The target was the ethanolamine utilization protein EutQ from Gammaproteobacteria.

Target sequence: MIQPLAINVDQVRYTQRPLSGQARVKMGWSVPLEDEGPLLAGFARWDGDDSPYKILDYDEVLIVLEGHFGFQLESGERFEGGPHTTLRIPRDTAVKYFGTEAKVFFVITPPGE

Starting minibinder sequence: GEEEERTLLEVRWKGRTYLFELSGFRRIKSASDLSPIIRKRIPLVLSMMLGENVKESDIESIAVVRRRVER

Predicted complex (target, then binder):
């Protein structure tokens, strides 16, 4: 049974995000896969703009907490902003993330099967 | 660092291999699971990355692979 929780960003165990190119990216889960809930959520710290493209097999919503953060589509179109900007990336989207001293909170669904 | 498995697209074009991460790899196990939308995006991503006009018809192969990567 999924339990209620409250997790502060200071409780999150950050690890380096693999496959980030030259970008300095650490992330940590506050709502982890092991809970087997319908959502995953966590925090990322992002600094750099040469992260490779990846393709999402989930829907993602993010809020920028600090710094400047965004993503670029294969068309070259960029979606970005500073603190309190909401970003949405639907599944089947190819994105390249970028950030400058960014801290973000993200939620994804579904977590997969 | 620690290692973990990641799901990647392995795309071969003009004799070279390109790798893209597939986030959410649990639903996509092989190339046959790729949606038409993803298949259309692959040559566009390559075009942006390479500054080339990559055509879907010139994609030699697409494979879904799992690789151990360092965190």
């Amino acid at each position: 049974m999924i339990q209620p929780l409250a997790i502060n960003v200071d409780q999150v165990r950050y690890t380096q995000r693999p496959l980030s190119g030259q970008a300095r990216v650490k992330m940590g889960w506050s709502v982890p896969l092991e809970d087997e809930g319908p959502l995953l959520a966590g925090f990322a710290r992002w600094d750099g703009d040469d992260s490779p493209y990846k393709i999402l097999d989930y829907d993602e919503v993010l809020i920028v907490l600090e710094g400047h953060f965004g993503f670029q589509l294969e068309s070259g179109e960029r979606f970005e902003g500073g603190p309190h900007t909401t970003l949405r990336i639907p599944r089947d989207t190819a994105v390249k993330y970028f950030g400058t001293e960014a801290k973000v909170f993200f939620v994804i669904t579904p977590p997969g099967e | 660092g620690e290692e973990e498995e990641r799901t990647l697209l392995e795309v071969r074009w003009k004799g070279r291999t390109y790798l893209f991460e597939l986030s959410g790899f649990r639903r996509i196990k092989s190339a046959s699971d790729l949606s038409p939308i993803i298949r259309k995006r692959i040559p566009l991503v390559l075009s942006m990355m390479l500054g080339e006009n990559v055509k879907e018809s010139d994609i030699e192969s697409i494979a879904v692979v799992r690789r151990r990567v360092e965190r």

All structures and outcomes described here were predicted computationally, and none was measured in an experiment.

## Design 1: F20L

Predicted affinity improved over the starting binder with F20L. On binder strand 2, F20 had only grazed target Y53, whereas L20 lay against both Y53 and I55. The smaller, branched side chain probably fitted this hydrophobic patch better than the rigid ring. Nearby, binder S23 gained a hydrogen bond to target Y58, and binder F25 reached target W29. This design became the incumbent, the best so far and the basis for further substitutions.

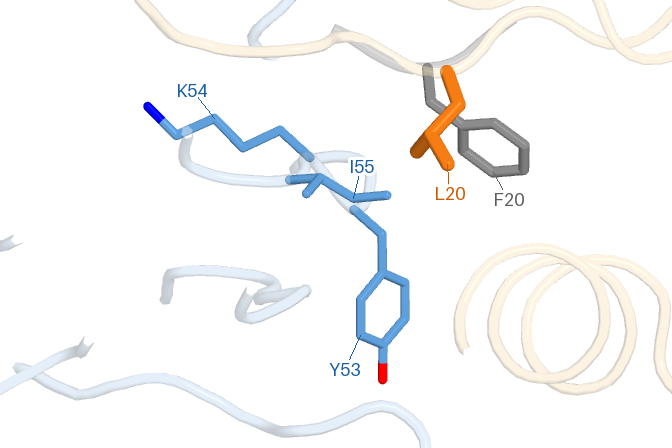
F20L beside target Y53, K54 and I55, with the old side chain in gray, the new one in orange and target residues in blue. Dashes in these pictures mark polar contacts in a single prediction; a bond that most other predictions lack is treated as absent in the text.

## Design 2: S23V and R41Q

Together, S23V and R41Q pushed predicted binding sharply downward. Binder S23, on strand 2, had paired its backbone with target I55 and D57 and hydrogen-bonded to K54 and Y58. Binder R41, on helix 1, had formed a salt bridge with target E74. Valine lacks the hydroxyl and glutamine the charge, so either could have been costly, but the variant could not be placed reliably on the target.

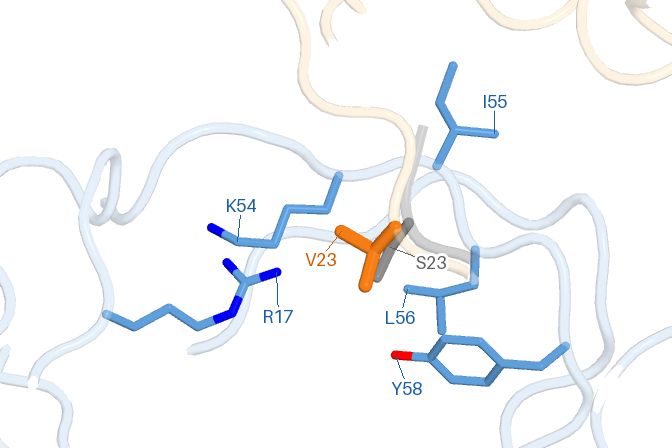
S23V with target R17, K54, I55, L56 and Y58.

## Design 3: E21R and R41V

The complex bearing E21R and R41V was predicted to be far looser than the incumbent's. Binder E21, on strand 2, lost its salt bridge to target R17, and binder position 41 lost its bridge to target E74. The binder adopted a different pose, with R21 near the similarly charged target R13 and V41 against target L40 and P110. Losing complementary charges may have destabilized the original arrangement.

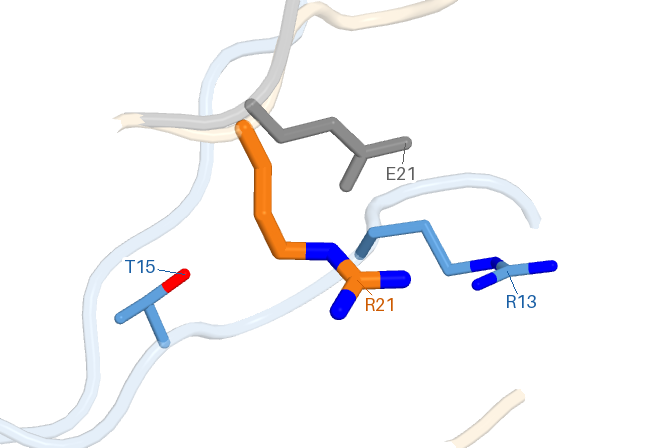
E21R near target R13 and T15, with the old binder overlaid on the new pose.

## Design 4: R41K and M48A

With R41K and M48A in place, modelled binding was stronger than for the incumbent. Both lie on binder helix 1. K41 preserved the salt bridge to target E74, although it gave up arginine's contacts with target T93 and the D92 backbone. A48 retained methionine's contact with target Y53 and also met E74, while binder R26 gained a salt bridge to target D57. Smaller side chains may have let the helix seat better, but the two effects were not separated. Both substitutions were carried forward.

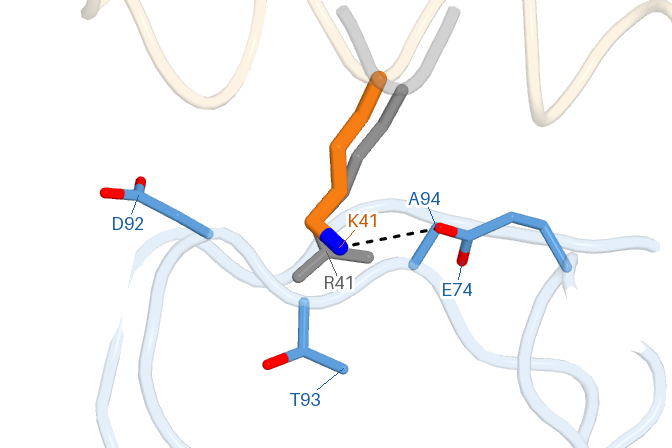
R41K with target E74, D92, T93 and A94.

## Design 5: E21D and S23T

Carrying E21D and S23T, the binder was expected to bind less well than the incumbent. On strand 2, D21 added a backbone hydrogen bond to target Y53 but lost contact with R17 and L19. T23 only brushed target K54 and Y58 and lacked serine's hydrogen bonds. Binder L20 also came away from target Y53 and I55, suggesting that the strand as a whole sat less snugly.

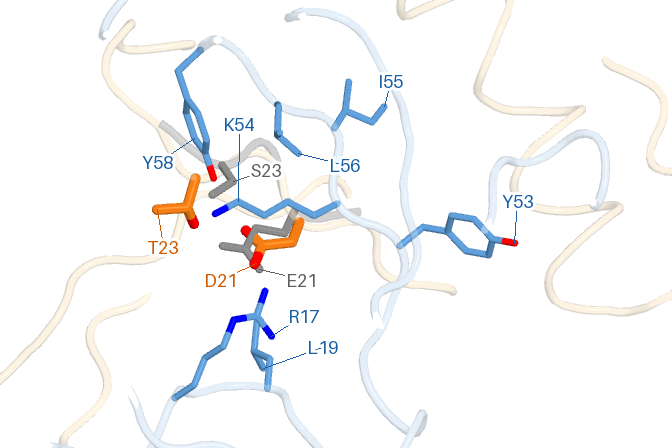
E21D and S23T with target R17, L19, Y53, K54, I55 and Y58.

## Design 6: A48T

Predicted affinity diminished greatly with A48T. Binder T48 still touched target Y53 and formed a hydrogen bond to the backbone of target E74, but binder L20 lost its contacts with target Y53 and I55. Threonine branches close to the backbone and suits helices less well than alanine, so it may have disturbed the surrounding packing at a cost that the new bond could not repay.

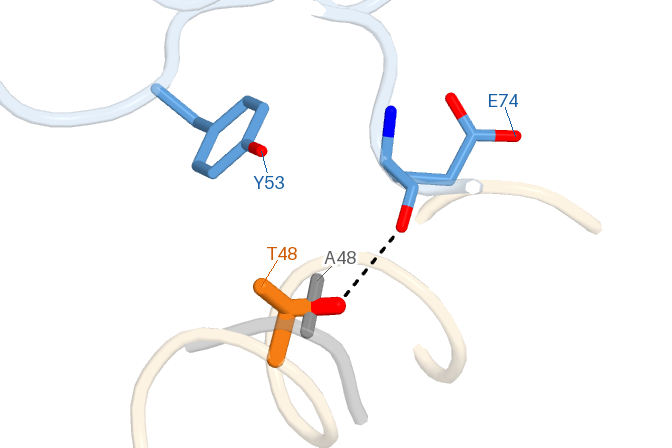
A48T with target Y53 and E74.

## Design 7: E4K and G24V

E4K and G24V drove computed binding far below the incumbent's, and no dependable bound arrangement emerged. Both original residues had made only marginal contact, binder E4 on strand 1 with target P18 and binder G24 with target D57 and Y58. Those contacts did not explain so large a loss. One possibility is that the loop after strand 2 needed a backbone shape accessible to glycine.

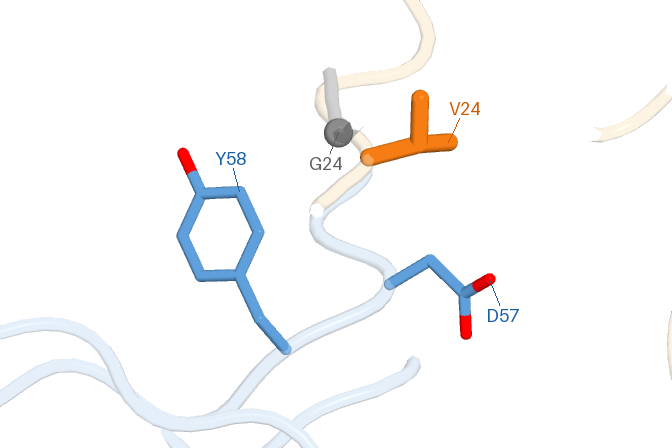
G24V with target D57 and Y58.

## Design 8: S23A and P43A

The complex containing S23A and P43A was modelled as looser than the incumbent's. Binder A23 kept the backbone pairing with target I55 and D57 and rested against K54, L56 and Y58, but lost the hydrogen bond to Y58. Binder position 43, on helix 1, had no persistent target contact before or after, and binder R71 lost touch with target T15. Either the missing hydroxyl or an indirect effect of replacing proline could have contributed.

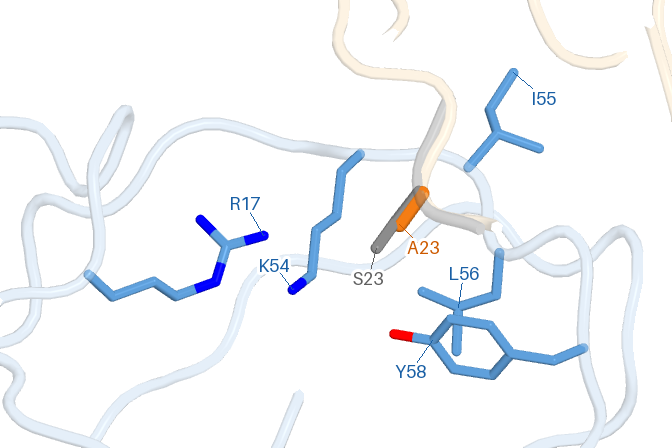
S23A with target R17, K54, I55, L56 and Y58.

## Design 9: V69L

With V69L on binder strand 3, predicted binding was weaker than for the incumbent. Valine had contacted target P18, and the longer leucine reached L19 as well. However, binder E21 lost its salt bridge to target R17, and binder F25 moved from target P111 to P110. The added bulk may have nudged the rest of the interface out of position.

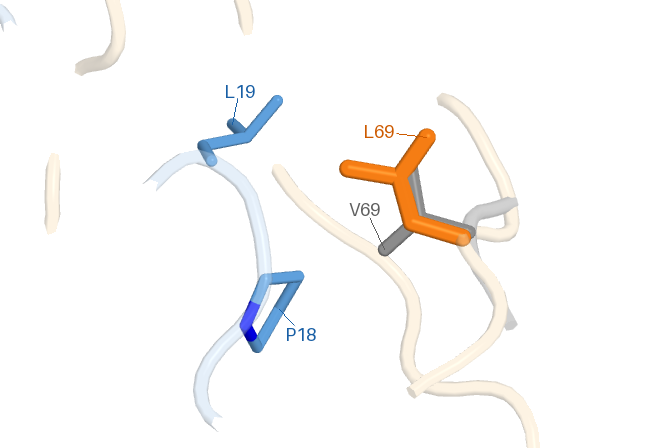
V69L with target P18 and L19.

## Design 10: S23W

The S23W binder was expected to bind far worse than the incumbent. W23 maintained the backbone pairing and spread across target K54, L56, Y58 and Y97, but no longer hydrogen-bonded to Y58. Binder L20 separated from target Y53 and I55, and binder E21 lost its bridge to target R17. The large indole ring appeared to gain contact at the expense of its neighbors on the strand.

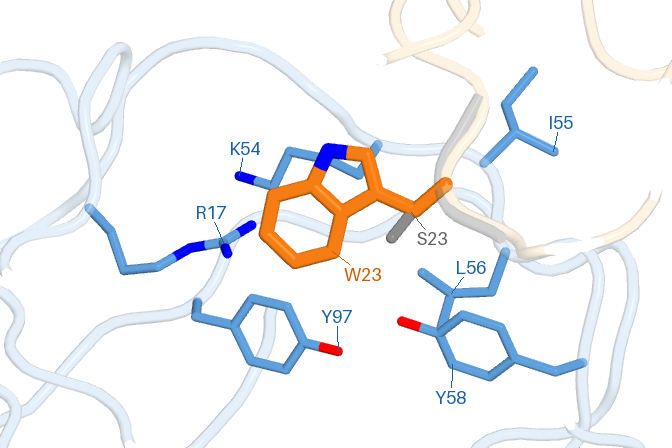
S23W with target K54, I55, L56, Y58 and Y97.

## Design 11: R6V and I28Y

Predicted affinity improved over the incumbent with R6V and I28Y. On binder strand 1, V6 kept contact with target L19, lost P18 and removed a positive charge from beside target R17. In the binder loop, I28 had scarcely reached target D57, whereas Y28 hydrogen-bonded to it, a role well suited to the tyrosine hydroxyl. The salt bridges from binder E21 to target R17 and from binder R26 to target D57 disappeared, so neither seemed essential. This design became the incumbent.

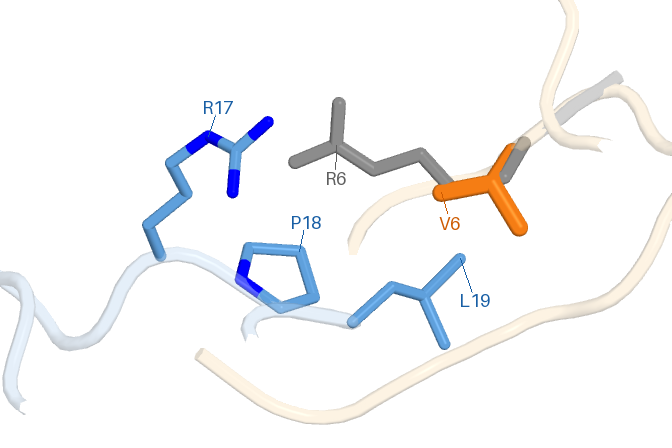
R6V with target R17, P18 and L19.

## Design 12: L22I and S23A

L22I and S23A left computed binding essentially where it was. On binder strand 2, I22 only skimmed target I55 and D57, whereas L22 had rested on I55. A23 lost the hydrogen bonds to target K54 and Y58 but stayed against both and preserved the backbone pairing. The serine hydroxyl therefore seemed dispensable in this setting, which cautioned against blaming it alone for the result of design 8. The incumbent was kept.

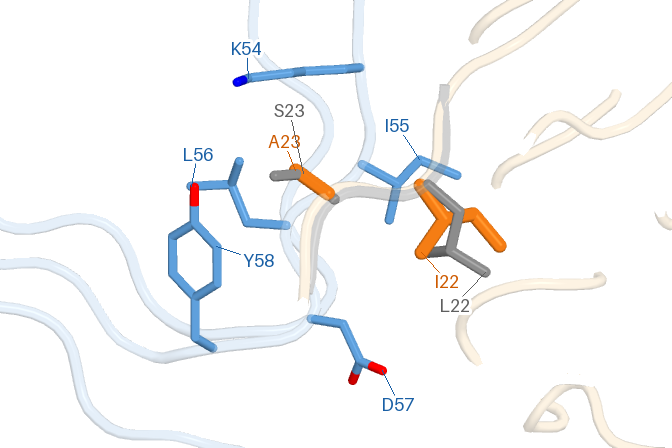
S23A and L22I with target K54, I55, L56, D57 and Y58.

## Design 13: V6R

The complex bearing the reversion V6R was predicted to be about as tight as the incumbent's. Binder R6 contacted target P18 as well as L19, which valine had already covered. Because this variant differed from design 4 only by I28Y, the gain in design 11 probably came mainly from the tyrosine. V6 remained in the incumbent.

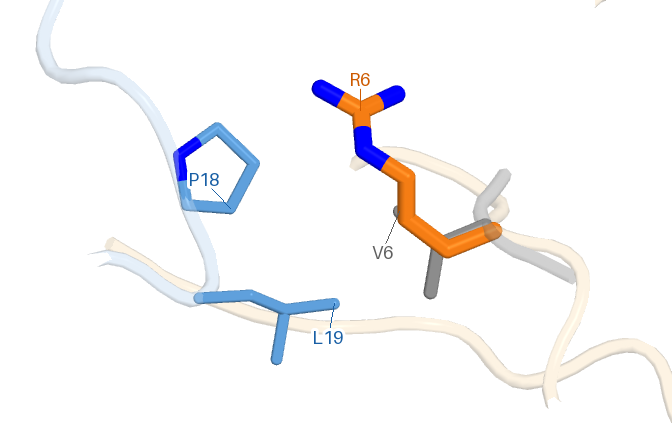
V6R with target P18 and L19.

## Design 14: E21D

With E21D alone, modelled binding was weaker than for the incumbent. Binder D21 kept its contacts with target L19, K54 and I55 and added a backbone hydrogen bond to Y53. Further along the strand, binder S23 lost its hold on target K54 and its backbone bond to I55. The shorter acid apparently shifted the strand pairing unfavorably, even though the charge was unchanged.

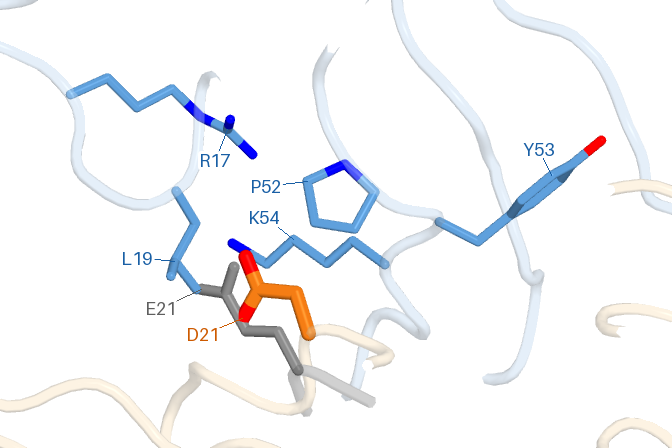
E21D with target R17, L19, P52, Y53 and K54.

## Design 15: E21D and F25S

Combining E21D with F25S gave a binder expected to bind much worse than the incumbent. Binder F25 had extended from the loop into a hydrophobic site formed by target L33, L40, Y58, I108 and P111, whereas S25 engaged only D57. Binder D21 formed a salt bridge with target R17, but S23 lost the same contacts as in design 14. The larger drop than with E21D alone suggested that leaving the hydrophobic site empty was costly.

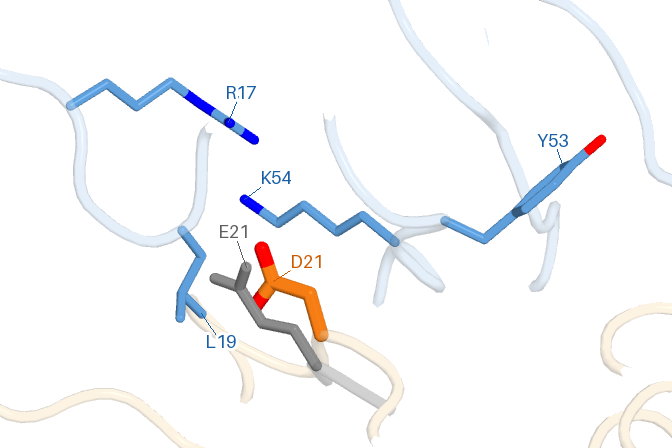
E21D with target R17, L19, Y53 and K54.

## Design 16: F25Y and A48M

Predicted affinity diminished relative to the incumbent with F25Y and A48M. Binder Y25 still met target L33, L40 and P111 but lost Y58, I108 and the backbone hydrogen bond to D57. Binder M48 contacted target Y53 and E74, as alanine had. The added hydroxyl may have suited the hydrophobic site poorly, although the restored bulk at position 48 could also have contributed.

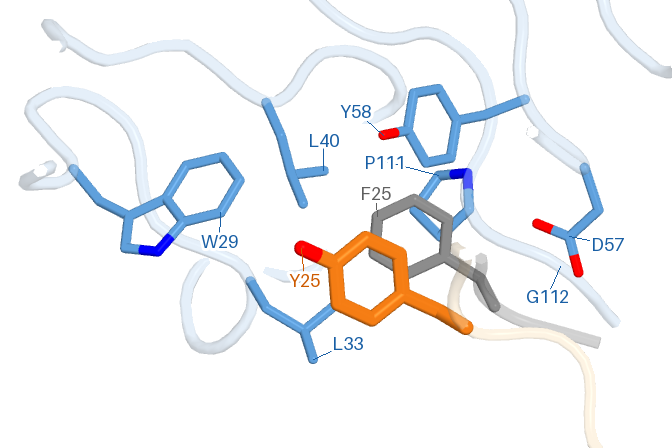
F25Y with target W29, L33, L40, D57, Y58 and P111.

## Design 17: E4Y and E21Q

E4Y and E21Q pushed modelled binding steeply downward. Binder Y4 lay against target P18, as E4 had. Binder Q21 retained glutamate's contacts with target L19, K54 and I55 and added a hydrogen bond to the L19 backbone, so the contacts did not account for the result. Both substitutions removed a negative charge, which may have reduced attraction to a target region containing R17 and K54.

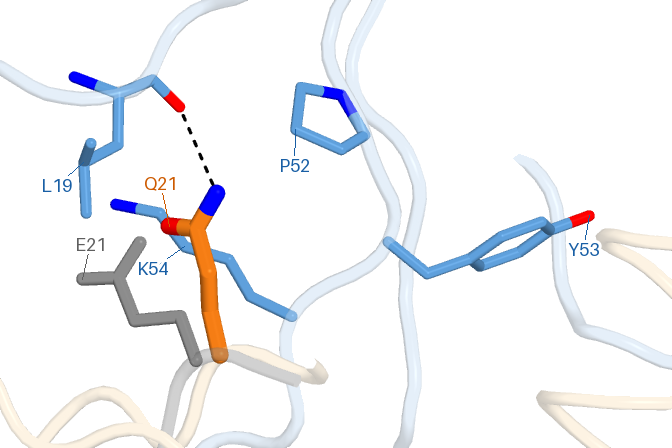
E21Q with target L19, P52, Y53 and K54.

## Design 18: L8I and G24N

The complex with L8I and G24N was predicted to be much looser than the incumbent's. Binder position 8, on strand 1, made only glancing contact with target L19 in either form, and N24 lost glycine's light contact with target D57 and Y58. Adjacent binder S23 left target K54 and exchanged its backbone pairing with D57 for another hydrogen bond to that residue, while binder E21 gained a salt bridge to K54. As in design 7, replacing glycine may have distorted the loop entrance, though neither design isolated it.

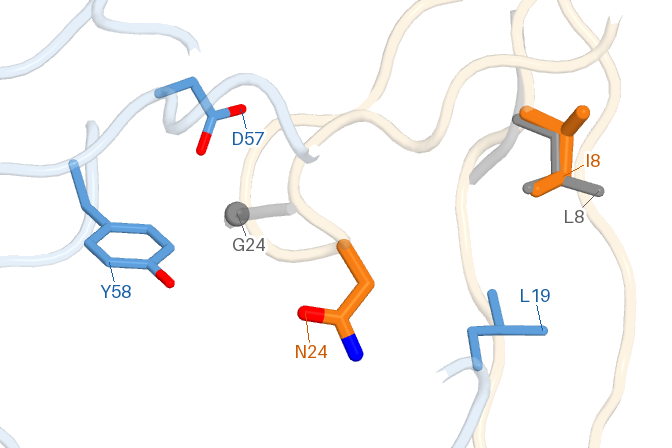
L8I and G24N with target L19, D57 and Y58.

## Design 19: E21D and A48K

With E21D and A48K, computed binding was far weaker than for the incumbent. The pose shifted, and neither new residue held a steady target contact, whereas E21 had engaged target L19, K54 and I55, and A48 target Y53 and E74. Binder L22 also left target I55, and binder S23 left target K54. Since E21D alone had been less damaging, lysine probably fitted poorly at position 48, despite the nearby acidic E74.

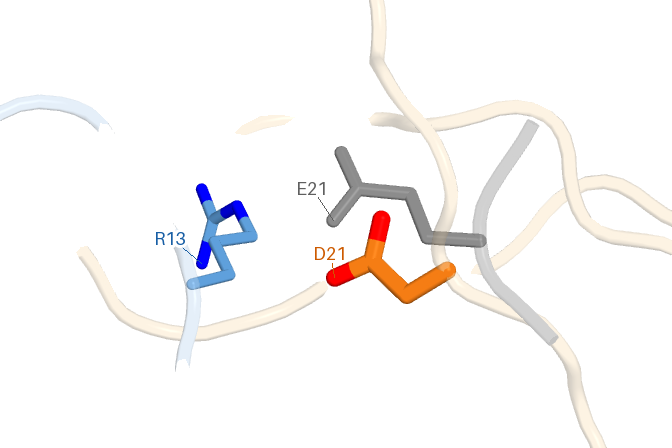
E21D near target R13, with the old binder overlaid on the new pose.

## Overall result

Design 11 was the best of the series and was predicted to bind far better than the starting binder. It carried R6V, F20L, I28Y, R41K and M48A.

Final sequence: GEEEEVTLLEVRWKGRTYLLELSGFRRYKSASDLSPIIRKKIPLVLSAMLGENVKESDIESIAVVRRRVER

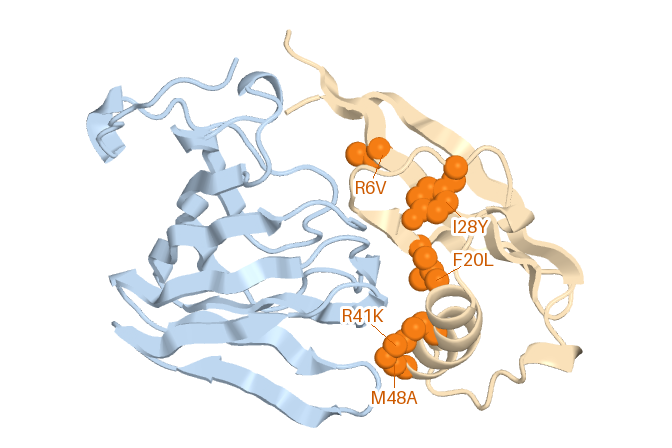
The whole final complex, with the target in pale blue, the binder in pale orange and side chains that differ from the start as orange spheres.

The predictions favored a binder whose strand 2 paired, through the backbones of E21 and S23, with target I55 and D57. Glutamate was preferred to aspartate at binder position 21, and position 23 favored a small residue, with serine retained and alanine tolerated in one setting. Binder L22 covered target I55. Leucine outperformed phenylalanine at position 20, although L20 was not among the steady contacts of the final complex. In the following loop, the favored combination was glycine at 24, phenylalanine at 25 to fill the hydrophobic site around target L33, L40 and I108, and tyrosine at 28 to hydrogen-bond with target D57.

On binder helix 1, the predictions favored a positive charge at 41 opposite target E74 and a small alanine at 48 against target Y53, with binder I37, I38, L44 and V45 supplying further nonpolar contact. Binder position 6 accepted either valine or arginine. Single substitutions argued against tryptophan at 23, threonine at 48 and leucine at 69. Paired substitutions argued against serine at 25 and lysine at 48 and, less conclusively, against replacing G24 or removing the charges at 4, 21 and 41. An added local contact generally did not help when it came with disturbed packing or pairing along strand 2.